Fitting a nanobody to a bacterial isomerase

How can a binder grip a surface where glutamines and charged side chains lie among leucines and isoleucines? Nonpolar groups gain from being covered, while polar groups need new hydrogen-bond partners when they lose their water. That is the problem at this site on bacterial 1-(5-phosphoribosyl)-5-((5-phosphoribosylamino)methylideneamino)imidazole-4-carboxamide isomerase. All structures and binding outcomes here come from computation, not experiment.

Target sequence: MQIQEIPIQQVLLIRQQVMWPDKDLDFVKVPGDEEAIHLGLIDGGQLKSVISLFQENQSMQFRKFATLESEQGKGYGTSLLKHVFEQCSQPDIQLIWCHARVLKAKFYEKFGMKKVGEAFLKNGIEYVKMEKSRS

Starting nanobody: DVQLVESGGGLVQPGGSLRLSCAASGDSFTLNLMGWYRQAPGKQRELVATILINGISGYADSVKGRFTISRDNAKNTVYLQMNSLRPEDTAVYYCNAVRFLPTGRYDEYWGQGTLVTVSS

Numbering runs sequentially along each chain, not by an antibody scheme. Every mutation is in the nanobody, made on the best design so far and compared with it.

1. What does S57→V do in CDR2? It is predicted to impair binding. The serine only grazes target L13, Q16 and Q17, and with valine the complex cannot be modelled reliably. Losing a hydroxyl or adding a branch may disturb the loop, but the contacts do not say. S57 stays.

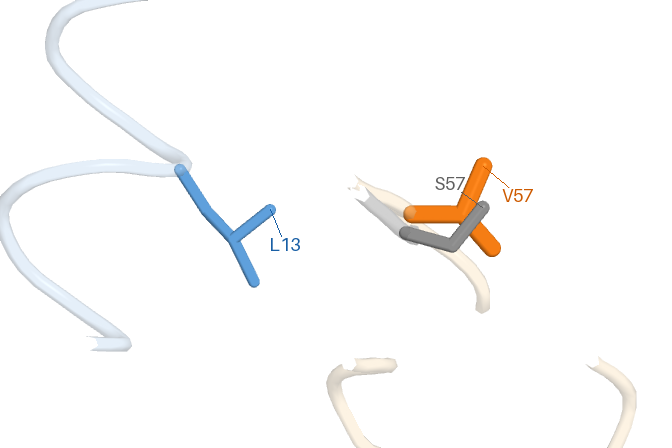
S57→V near target L13, with the old side chain gray, the new one orange and target residues blue. In every panel, a dashed line is a polar contact in that particular model; the text follows the consensus of the predictions, so the two can differ.

2. How does N32→I fare in CDR1? The variant is a better predicted binder and is carried forward. Asparagine brushes target Q10 and G45, isoleucine only Q10. Elsewhere, the backbone of binder G104 gains a hydrogen bond to target Q4, while binder K64 loses its bond to target D22 and binder F100 leaves target Q10. Any benefit from the nonpolar side chain seems indirect.

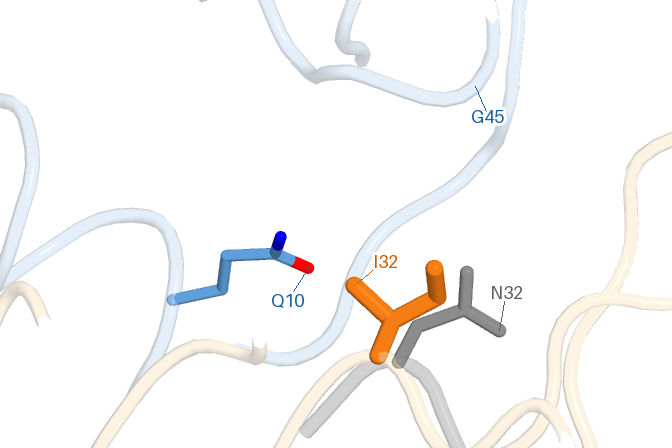
N32→I with target Q10 and G45.

3. What follows from G104→N in CDR3? The mutation is predicted to destabilize the complex severely. The glycine backbone hydrogen-bonds to target Q4 and to the backbone of target E5, whereas the variant has no dependable placement. Glycine may allow a backbone shape or close approach that asparagine hinders, and it is kept.

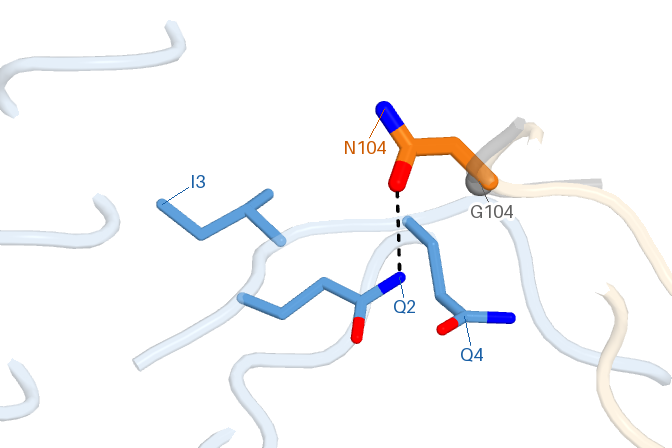
G104→N with target Q2, I3 and Q4.

4. And Y106→W, also in CDR3? This is computed to be highly unfavorable. Tyrosine lies against target E5, I6 and P7, but the tryptophan variant yields no trustworthy structure to inspect. The larger ring may be hard to accommodate in this particular design, so Y106 stays.

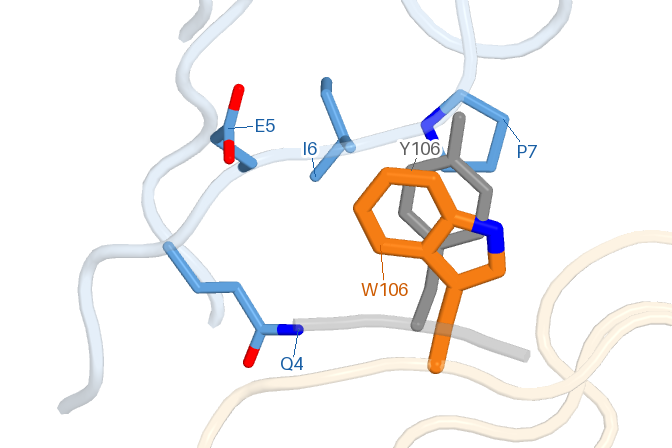
Y106→W with target Q4, E5, I6 and P7.

5. What is the effect of V98→K in CDR3? The result is a far poorer predicted binder. Valine rests on target P7, a match of two nonpolar surfaces, and with lysine the binding arrangement is uncertain. A long, charged side chain probably suits that spot badly. V98 is retained.

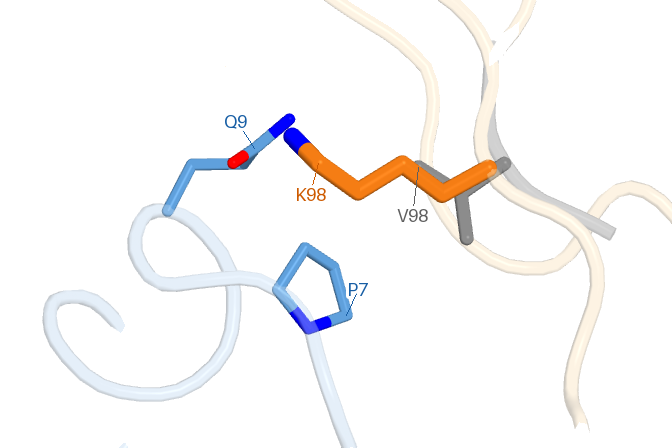
V98→K near target P7 and Q9, with the variant laid onto the earlier design's pose.

6. What about G104→L? It is predicted to impair binding sharply. The glycine's backbone bonds to target Q4 and E5 again give way to an unreliable model. Since polar and nonpolar replacements fare alike, having a side chain at all may be the difficulty. Glycine remains.

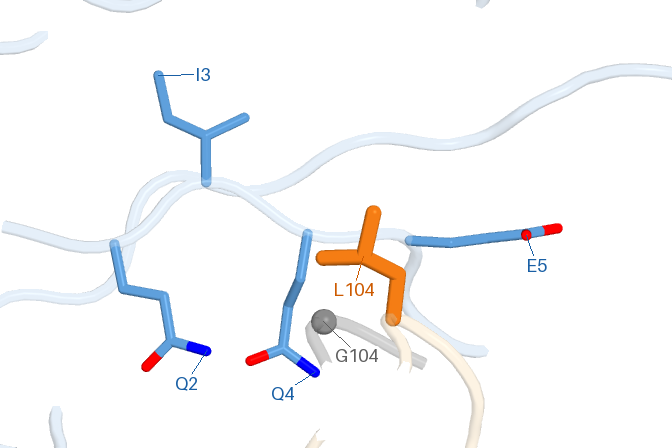
G104→L with target Q2, I3, Q4 and E5.

7. How does N54→Q affect the design? This CDR2 mutation is predicted to improve binding and is adopted. Asparagine has no lasting contact, but glutamine lies against target Q46 and hydrogen-bonds to the backbone of target L47. The extra methylene plausibly brings the amide within reach. Binder I56 also gains packing with target L13 and L68, and binder K64 regains target D22, although binder L33, T50 and N96 lose contact with target Q9.

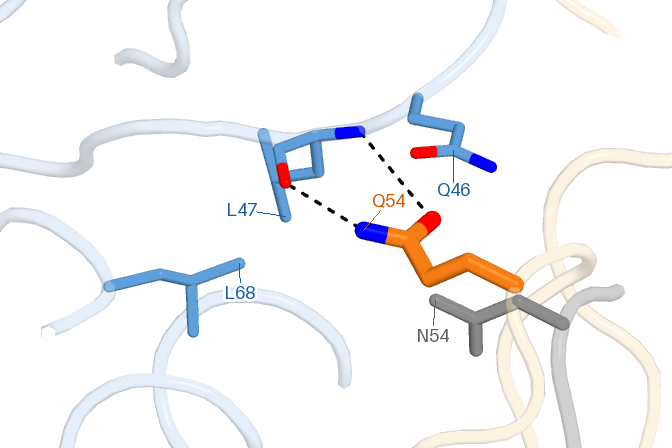
N54→Q with target Q46, L47 and L68.

8. What does Y106→W do now? It is predicted to stabilize the complex and joins the best design so far. Tryptophan covers target E5, I6 and P7 as tyrosine did, perhaps more fully, while binder K64 loses its bonds to the backbone of target D22 and K23. The only difference from variant 4 is Q54, so the predicted effect depends on the rest of the binder. The contacts do not explain the reversal.

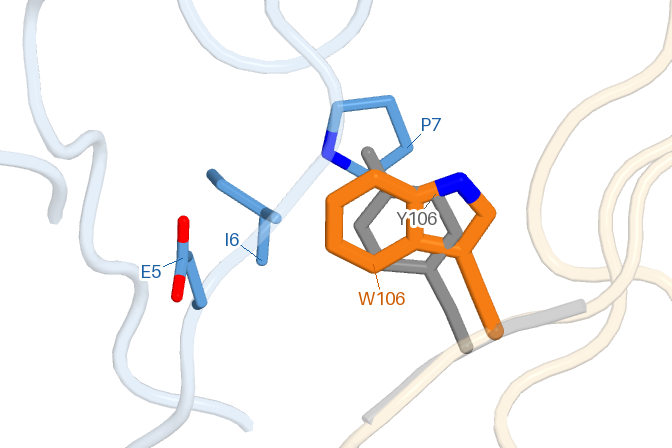
Y106→W with target E5, I6 and P7.

9. Where does F100→Y in CDR3 lead? It is computed to be about neutral. Both rings sit against target Q4, I6, Q10 and I42, and the tyrosine hydroxyl adds a hydrogen bond to Q10. That bond may merely repay the cost of taking the hydroxyl out of water. F100 stays.

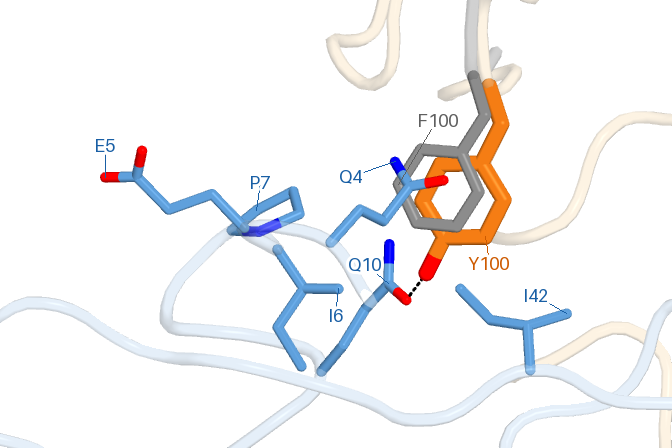
F100→Y with target Q4, I6, Q10 and I42.

10. What comes of G58→S in CDR2? Binding is predicted to be greatly impaired. Glycine skims target L13, Q16 and L25, whereas serine presses on L25. The backbone hydrogen bond between binder Y59 and target L25 disappears, as do binder Y37's bond to target Q9 and binder T50's packing with target L13. Even a small side chain may push the backbones apart, and G58 is kept.

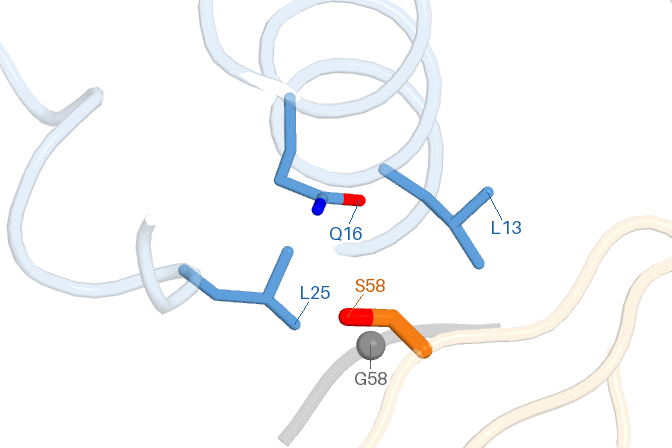
G58→S with target L13, Q16 and L25.

11. How does I53→T in CDR2 compare? It gives a much poorer predicted binder. Either residue only just reaches target G45, so the cause probably lies in how isoleucine supports the loop. Binder K64 gains a bond to target K23, but binder I56 leaves target L13, and binder Y59 and D61 lose their backbone bonds to target L25 and D26, respectively. I53 remains.

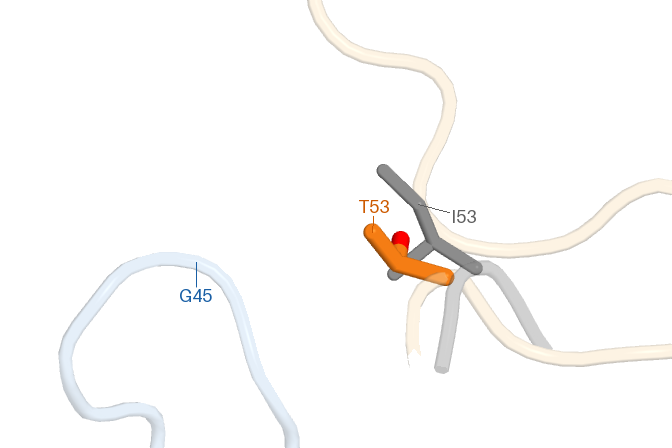
I53→T beside target G45.

12. What happens with L33→F in CDR1? The mutation is computed to be unfavorable. Leucine lies against target Q10, and phenylalanine reaches Q9 as well. Binder S57 gains a hydrogen bond to target Q17 and binder K64 bonds to target D22 and K23, but binder T50 leaves target L13. The ring may shift the fit, and added contacts need not mean a better one. L33 stays.

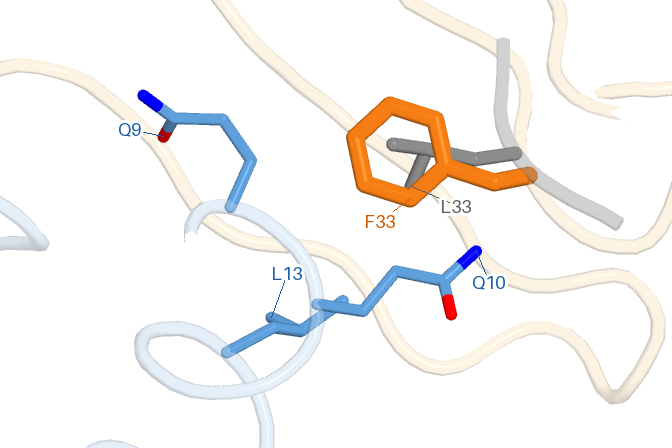
L33→F with target Q9, Q10 and L13.

13. And G58→R? It is predicted to destabilize the complex greatly. Glycine sits close to target L13, Q16 and L25, and no reliable complex emerges with arginine. Together with the serine result, this suggests there is little room for a side chain. Glycine is retained.

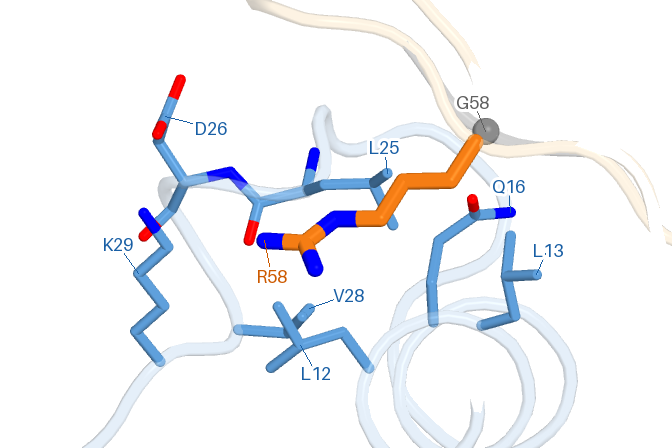
G58→R near target L13, Q16 and L25, with the variant laid onto the earlier design's pose.

14. What does G104→D do? It is computed to be strongly unfavorable. The glycine's backbone bond to target Q4 is replaced by aspartate packing against Q4 and bonding to the backbone of target E5. Binder K64 gains bonds to target D22 and K23, while binder D61 loses its bond to target D26. Nearby negative charge on E5 may hurt, but a need for glycine better fits all the replacements tried. G104 stays.

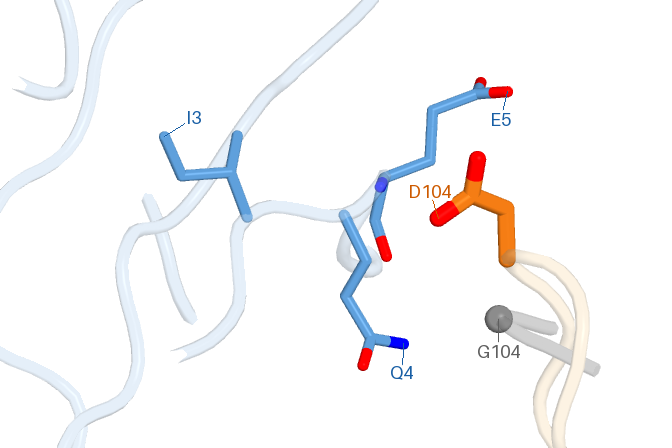
G104→D with target I3, Q4 and E5.

15. How does F100→N fare? It is predicted to improve binding and is kept. Asparagine gives up the ring's packing with target Q4, I6, Q10 and I42 and hydrogen-bonds to Q10. Binder I32 now meets target I42, while binder Y37, T50 and L52 lose contact with target Q9, L13 and Q10, respectively. Tyrosine also bonded to Q10 without a predicted gain, so smaller size may matter, perhaps by letting I32 move in.

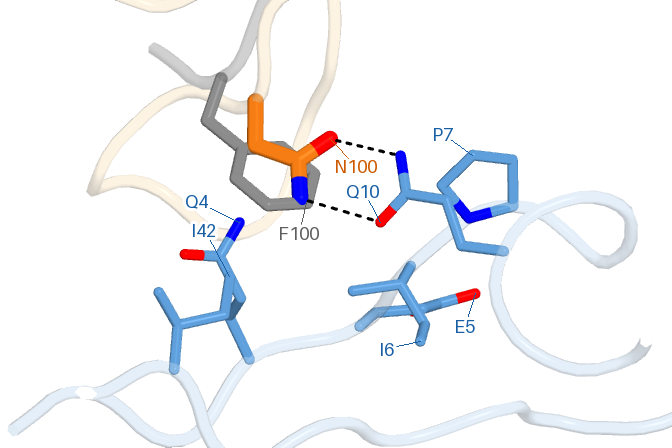
F100→N with target Q4, I6, Q10 and I42.

The best design overall carries N32→I + N54→Q + F100→N + Y106→W. It is a far better predicted binder than the start, and its interface is modelled with confidence.

Final nanobody: DVQLVESGGGLVQPGGSLRLSCAASGDSFTLILMGWYRQAPGKQRELVATILIQGISGYADSVKGRFTISRDNAKNTVYLQMNSLRPEDTAVYYCNAVRNLPTGRWDEYWGQGTLVTVSS

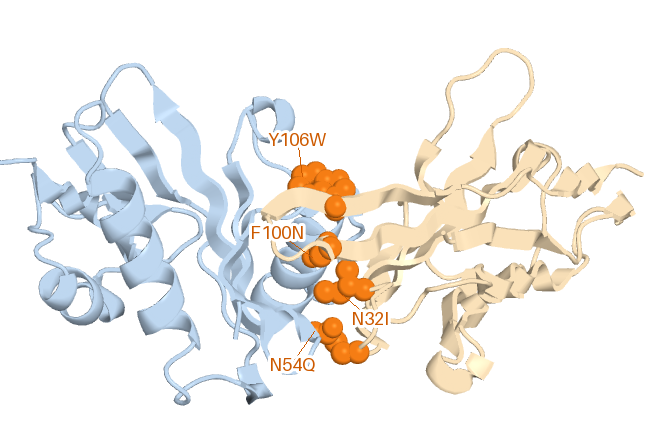
The final complex, with the target pale blue, the binder pale orange and side chains that differ from the start as orange spheres.

What does this target want? The predictions favor nonpolar side chains at its hydrophobic spots: binder I32 on target I42, binder L52 and I56 on target L13, and binder W106 across target E5, I6 and P7, with tryptophan favored only once Q54 is present. They favor amides of suitable length at polar partners, with binder Q54 reaching the backbone of target L47 and binder N100 bonding to target Q10. Binder L33 covers target Q9 and Q10, and backbone hydrogen bonds join binder Y59 to target L25 and binder L101 to target Q4.

In the binder, the predictions also favor keeping S57 and I53, despite their slight contacts, and avoiding lysine at 98, phenylalanine at 33 and side chains in place of G58 or G104.